The surface covered by the binder is a patch of strands and loops on a CXXC motif containing zinc binding protein from Mesangiospermae, where several glutamates lie beside exposed tyrosine, proline and methionine side chains. The binder is an 85-residue minibinder that meets this patch with its first and third helices. All structures and binding effects described here come from modelling and scoring interfaces, not from measurement.

Target sequence, possibly one domain of the protein: MVNYMLMITGELENLTNLQPQGGCDDPDFTYYFKVKCGNCGEVSQKETCVTLNETVPLPKSKGTTHLVQKCKFCDREGTILMIPGRGRPLTQEMSESGKFTPLMLLDSRGFEPVEFSFGTGWKAESMEGTKFDDIDLSGGEFAEYDEKGECPVMISNLRATFDVTK

Starting binder sequence: NRQSPAQRAFEAAARLRDRIREQERRRENGRPAGGDAEIVQQLREVLRKRRRLSAETRRRLAAMLEYIARGAPPELRARLERELQ

A model of the two together, with the target as the first chain:
Amino acid sequence: MVNYMLMITGELENLTNLQPQGGCDDPDFTYYFKVKCGNCGEVSQKETCVTLNETVPLPKSKGTTHLVQKCKFCDREGTILMIPGRGRPLTQEMSESGKFTPLMLLDSRGFEPVEFSFGTGWKAESMEGTKFDDIDLSGGEFAEYDEKGECPVMISNLRATFDVTK
Amino acid sequence: NRQSPAQRAFEAAARLRDRIREQERRRENGRPAGGDAEIVQQLREVLRKRRRLSAETRRRLAAMLEYIARGAPPELRARLERELQ
């Protein structure tokens, strides 16, 4: 059992509080990433995804988790359980200092999560309080104009890591 | 999903700003700083996108590009502001 914290950062221009649309514990926000098999070391070709609202039964016990998957190469079975409650929005201060913010804790068994992908479903707000909803980061960037602040708002240079914790 | 012409133009402006910042990081690290001409050319490419934009979007793009130019080092800024006139 290894816990991984998904950590993100990026360059925020005139924006703060980058986070999932419903907050860091948004039950409908989907995390896309690949997995590396803990037995054979092969990385999955396709991304998998997990969402707090979407649970699956554990294969050999009572209870549920968020992902059950077998390694395509060595047939090792593994699971990923999302643990909400520890995420924080990426602030402009963190962005300016190059700091990463925690987003979602994963209890991973048999797999190491790797290669997180930014997709749709994000929100942020300008330094003047203008809200930007349903931001699509799948292209790695976002740019708009904030009429209230009379300046652009931008997101770029997005990066993510899965850090071992506890 | 295909982005709108406005989104493409705004994101092209953001890439221009990123290019300017990368050039500045190279100078700070003692690396060759060239690339001002390429940045000016990239601005011209962004400006050519205006033909497909509404008047309101053109105004917003102009404001974004002016903001980006003001953030550039003095010599580059002068060249960028000249292109925006």

Each step mutates the reference, meaning the best binder so far, and is compared with it.

In the first step, Thr57 in helix 3 is mutated to Lys, and the variant is predicted to bind far more tightly. The threonine has no lasting contact, whereas the lysine forms a salt bridge with target Glu144. The binder also shifts: its Arg60 reaches the same glutamate and its Gln7 hydrogen-bonds to the backbone of target Asp136, while its Asp18 leaves target Ser156. Added positive charge probably suits this acidic edge, and the variant becomes the reference.

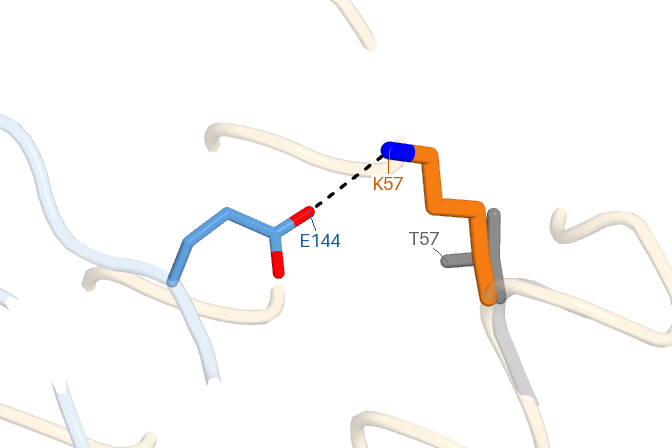
Thr57 to Lys beside target Glu144, with the old binder laid onto the new pose, the old side chain gray, the new one orange and target residues blue. Only one of the repeated predictions is pictured each time, with dashes for its possible hydrogen bonds; the description keeps to bonds found in a majority of the models.

Asn1 to His together with Arg60 to Met sends computed binding sharply down. Asn1, in a loop, only grazes target Ser138, but Arg60 in helix 3 pairs with target Glu144 and Glu147. The variant cannot be placed reliably; the lost charge is the likelier cause, though the two mutations are not separated.

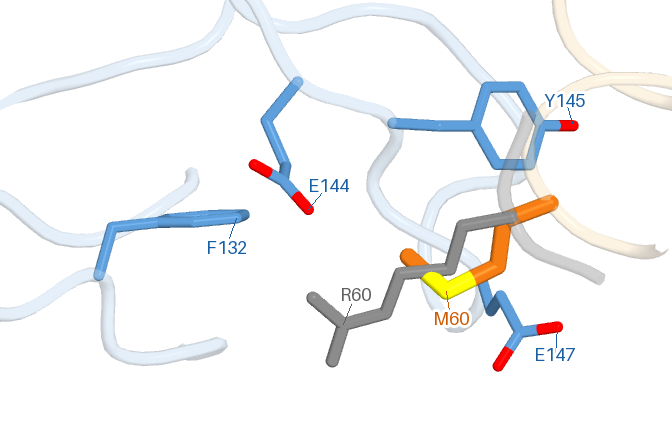
Arg60 to Met near target Glu144, Tyr145 and Glu147.

Arg31 to Glu leaves predicted binding about the same. Neither side chain at this loop position holds a contact with the target, and the reference keeps its arginine.

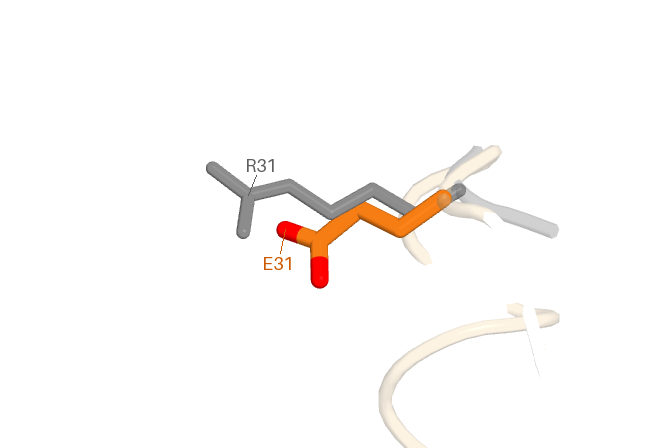
Arg31 to Glu, with no target residue near enough to draw.

With Met64 to Val, the binder is far inferior by the score. The methionine, in helix 3, rests against target Tyr145 and Pro152, and no dependable binding mode emerges with valine. A short, branched side chain may fail to reach these rings, and it is also less favorable in a helix.

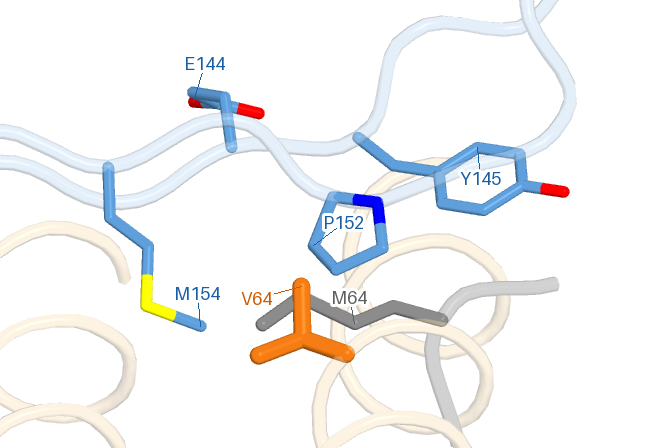
Met64 to Val near target Tyr145, Pro152 and Met154.

Phe10 to Asn makes predicted binding much weaker. The ring extends from helix 1 over target Ala143 and Glu144, and the variant's placement is uncertain. A small polar amide presumably cannot replace that broad packing surface.

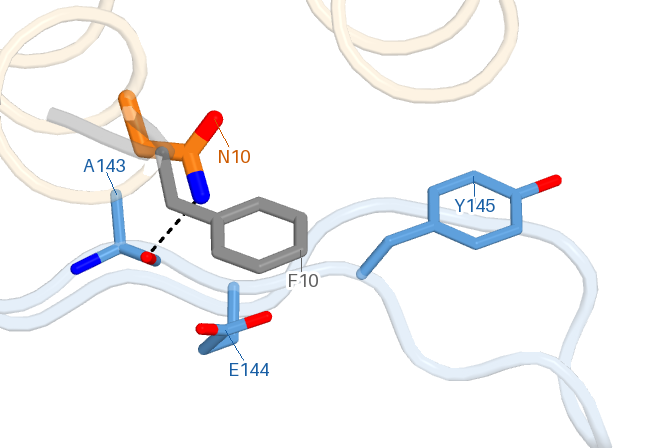
Phe10 to Asn beside target Ala143, Glu144 and Tyr145.

When Gln7 is mutated to Val, computed binding goes down steeply. Valine cannot make the glutamine's hydrogen bond from helix 1 to the backbone of target Asp136, and the complex is no longer modelled with confidence. Lost polarity or branching close to the helix backbone could be responsible.

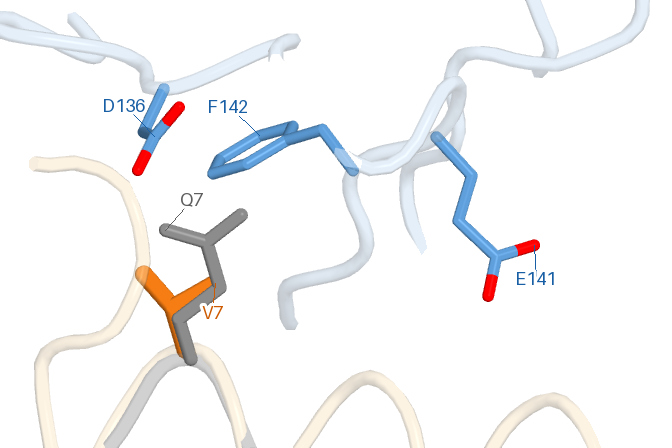
Gln7 to Val, overlaid on the earlier pose, near target Asp136, Glu141 and Phe142.

The Arg17 to Pro variant is predicted to bind far more weakly. Arg17 forms a salt bridge with target Glu13, and the proline variant finds no convincing position on the target. Proline lacks a backbone amide hydrogen and probably disrupts helix 1, apart from any effect of charge.

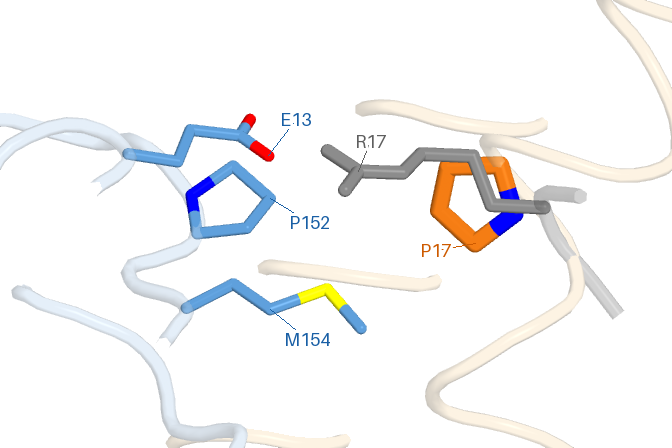
Arg17 to Pro, overlaid on the earlier pose, near target Glu13, Pro152 and Met154.

Met64 to Phe is far inferior by the score. The methionine's packing against target Tyr145 and Pro152 gives way to an ill-defined complex. In these surroundings, a rigid ring may be harder to accommodate than a flexible chain.

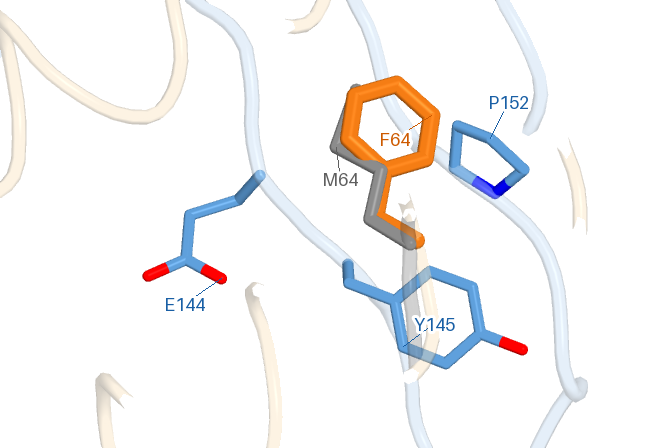
Met64 to Phe, overlaid on the earlier pose, near target Glu144, Tyr145 and Pro152.

After Arg60 to Lys, computed binding is essentially level. Lysine keeps the salt bridge to target Glu144 and still lies against target Glu147, although it no longer pairs with that charge. The second bridge thus seems dispensable, and the reference is unchanged.

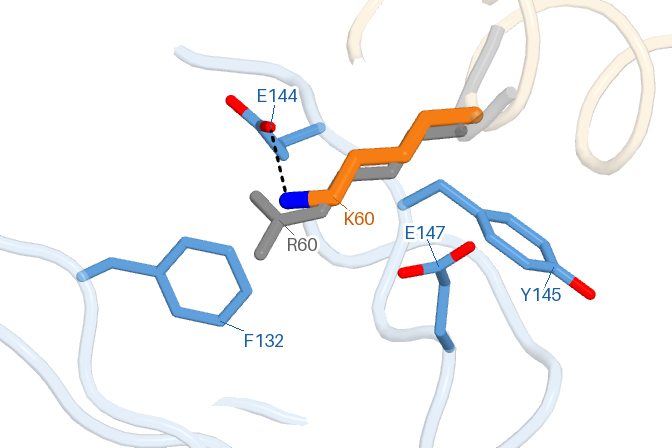
Arg60 to Lys near target Glu144, Tyr145 and Glu147.

Arg17 to Leu combined with Met64 to Phe makes predicted binding stronger. Leu17 gives up the bridge to target Glu13, which binder Arg21 takes over, and brushes target Pro152 and Met154. Phe64 lies against target Tyr145 and Pro152. Since Phe64 alone is strongly unfavorable, Leu17 evidently changes how the ring is tolerated, perhaps by giving it room or a less polar neighbor. Leu17 is not tested alone, and both mutations enter the reference.

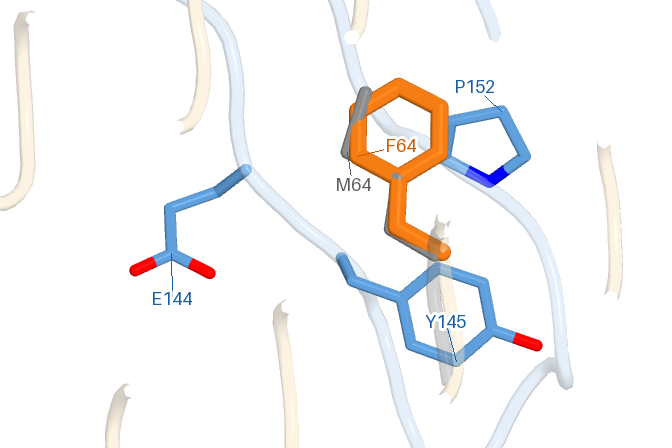
Met64 to Phe beside target Glu144, Tyr145 and Pro152.

A variant carrying Arg21 to Ile and Arg60 to Val is predicted to bind much more weakly. Each helix loses a salt bridge, to target Glu13 and Glu144 respectively, and no reliable arrangement is found. Either loss, or both, could account for the drop.

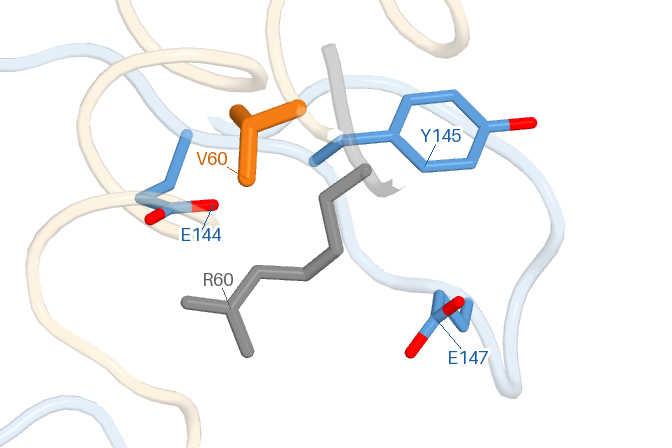
Arg60 to Val, overlaid on the earlier pose, near target Glu144, Tyr145 and Glu147.

With binder Glu11 to Leu and Arg31 to Glu, computed binding goes up. In helix 1, the glutamate sits close to the like charge of target Glu141, whereas leucine packs across target Glu141, Phe142 and Ala143. Binder Gln7 also gains contact with target Phe142 and a hydrogen bond to the backbone of target Ala143. Glu31 makes no steady contact and is neutral alone in the earlier step, so the gain probably comes from Leu11 replacing repulsion with packing. Both mutations are carried forward.

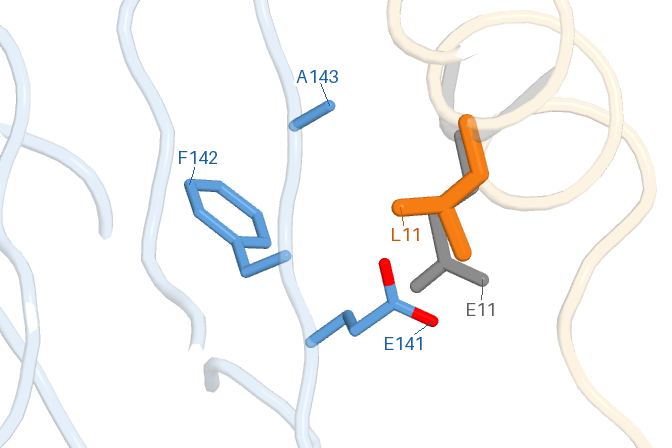
Binder Glu11 to Leu beside target Glu141, Phe142 and Ala143.

Arg15 to Lys with Arg60 to Lys is comparable to the reference by the score. Position 15 in helix 1 loses its salt bridge to target Glu141, while Lys60 preserves the contacts with target Glu144 and Glu147. The lost bridge appears to contribute little, and neither mutation is kept.

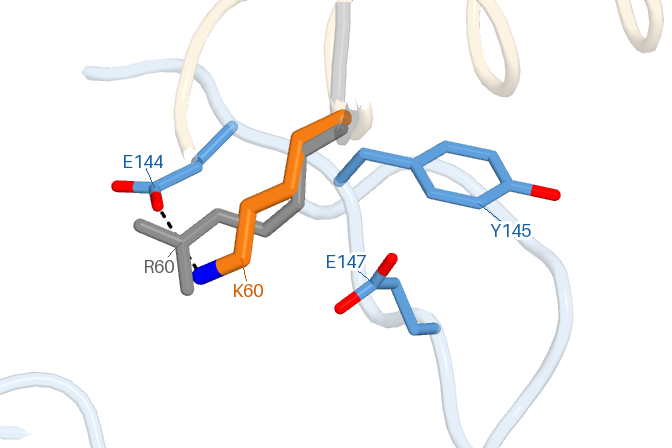
Arg60 to Lys beside target Glu144, Tyr145 and Glu147.

Gln7 to Ser hardly alters predicted binding. Serine retains neither the packing against target Phe142 nor the hydrogen bond to target Ala143, so these contacts seem optional. The earlier valine result may therefore reflect valine's own shape or the different reference at that step. Gln7 stays.

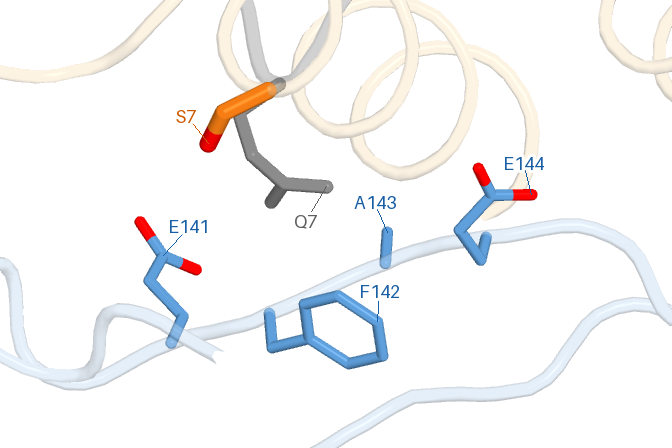
Gln7 to Ser near target Glu141, Phe142, Ala143 and Glu144.

Computed binding holds steady when Leu17 is mutated to Phe. The ring sits against target Pro152 and Met154, which leucine only skims. The contacts do not explain why fuller packing brings no gain, and Leu17 is retained.

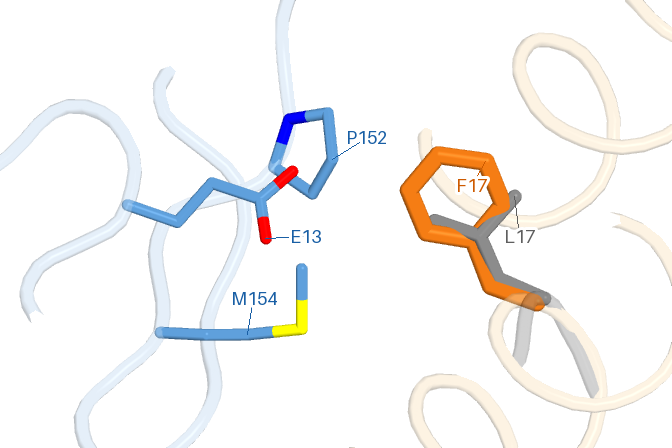
Leu17 to Phe near target Glu13, Pro152 and Met154.

Leu11 to Met together with Tyr67 to Lys gives far weaker predicted binding. In the reference, Leu11 covers target Glu141 through Ala143, and Tyr67 in helix 3 covers target Tyr145, Cys151 and Pro152; the variant has no well-defined fit. Exchanging an aromatic ring for a charge over nonpolar surface is the more drastic change, but neither mutation is tested alone.

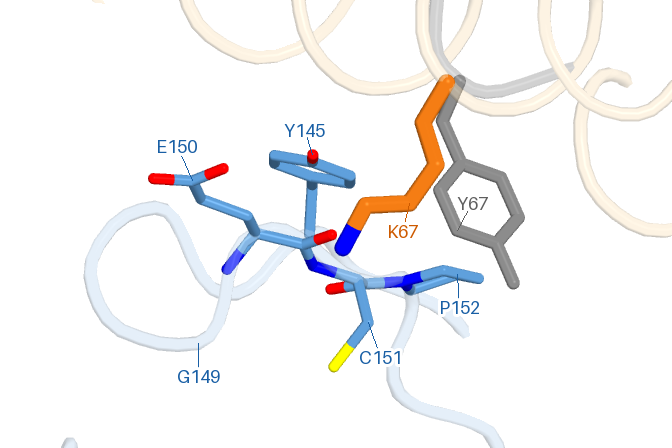
Tyr67 to Lys, overlaid on the earlier pose, near target Tyr145, Cys151 and Pro152.

The Arg60 to Asn variant is inferior by the score. Asparagine packs against target Tyr145 and hydrogen-bonds to its backbone, in place of the salt bridge to target Glu144 and the packing against target Glu147. Given that lysine is tolerated, this position appears to prefer a long, positive side chain.

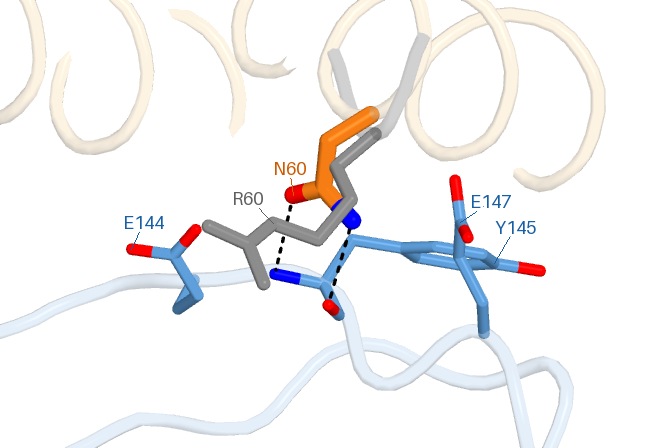
Arg60 to Asn near target Glu144, Tyr145 and Glu147.

Arg70 to Lys makes no appreciable difference to computed binding. The arginine, in helix 3, only just reaches target Tyr145, and lysine makes no persistent contact, which suggests a peripheral position. The mutation is not adopted.

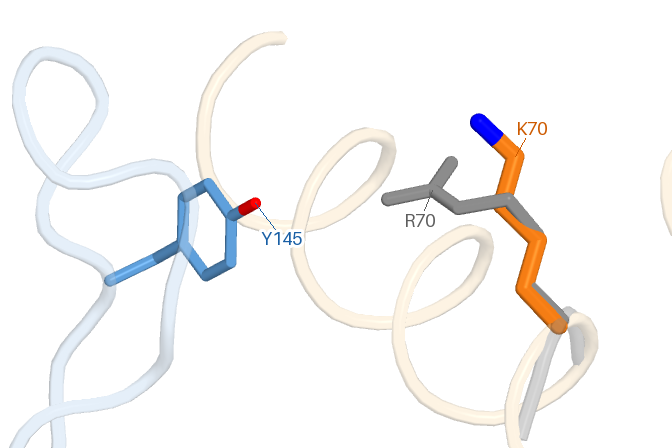
Arg70 to Lys near target Tyr145.

The best design overall carries Glu11 to Leu, Arg17 to Leu, Arg31 to Glu, Thr57 to Lys and Met64 to Phe. It is predicted to bind far more tightly than the starting binder, and its interface is modelled with confidence.

Final binder sequence: NRQSPAQRAFLAAARLLDRIREQERRRENGEPAGGDAEIVQQLREVLRKRRRLSAEKRRRLAAFLEYIARGAPPELRARLERELQ

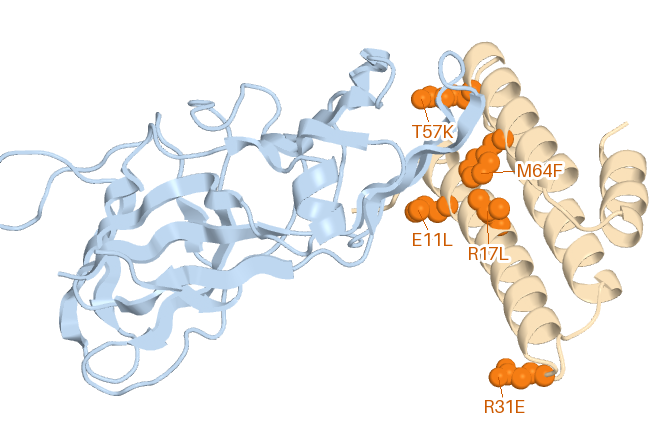
The final complex, with the target pale blue, the binder pale orange and side chains that differ from the start as orange spheres.

Against this target, the predictions favor a nonpolar center bordered by positive charge. On helix 1, Phe10 and Leu11 supply large hydrophobic side chains for the target stretch from Glu141 to Glu144. On helix 3, Phe64 and Tyr67 cover target Tyr145 and Pro152, although Phe64 is favored only with leucine or phenylalanine, rather than arginine, at binder position 17. At the border, lysine at 57 and arginine or lysine at 60 engage target Glu144, and binder Arg21 pairs with target Glu13. Binder positions 15, 31 and 70 tolerate the substitutions tried, and position 7 accepts serine.

The predictions argue against an acidic residue facing target Glu141, a neutral residue at binder position 60, a small polar one at 10, valine at 7 or 64, proline within helix 1 and, less certainly, a charge at 67. They also favor judging positions 17 and 64 as a pair, since the effect of one depends on the other.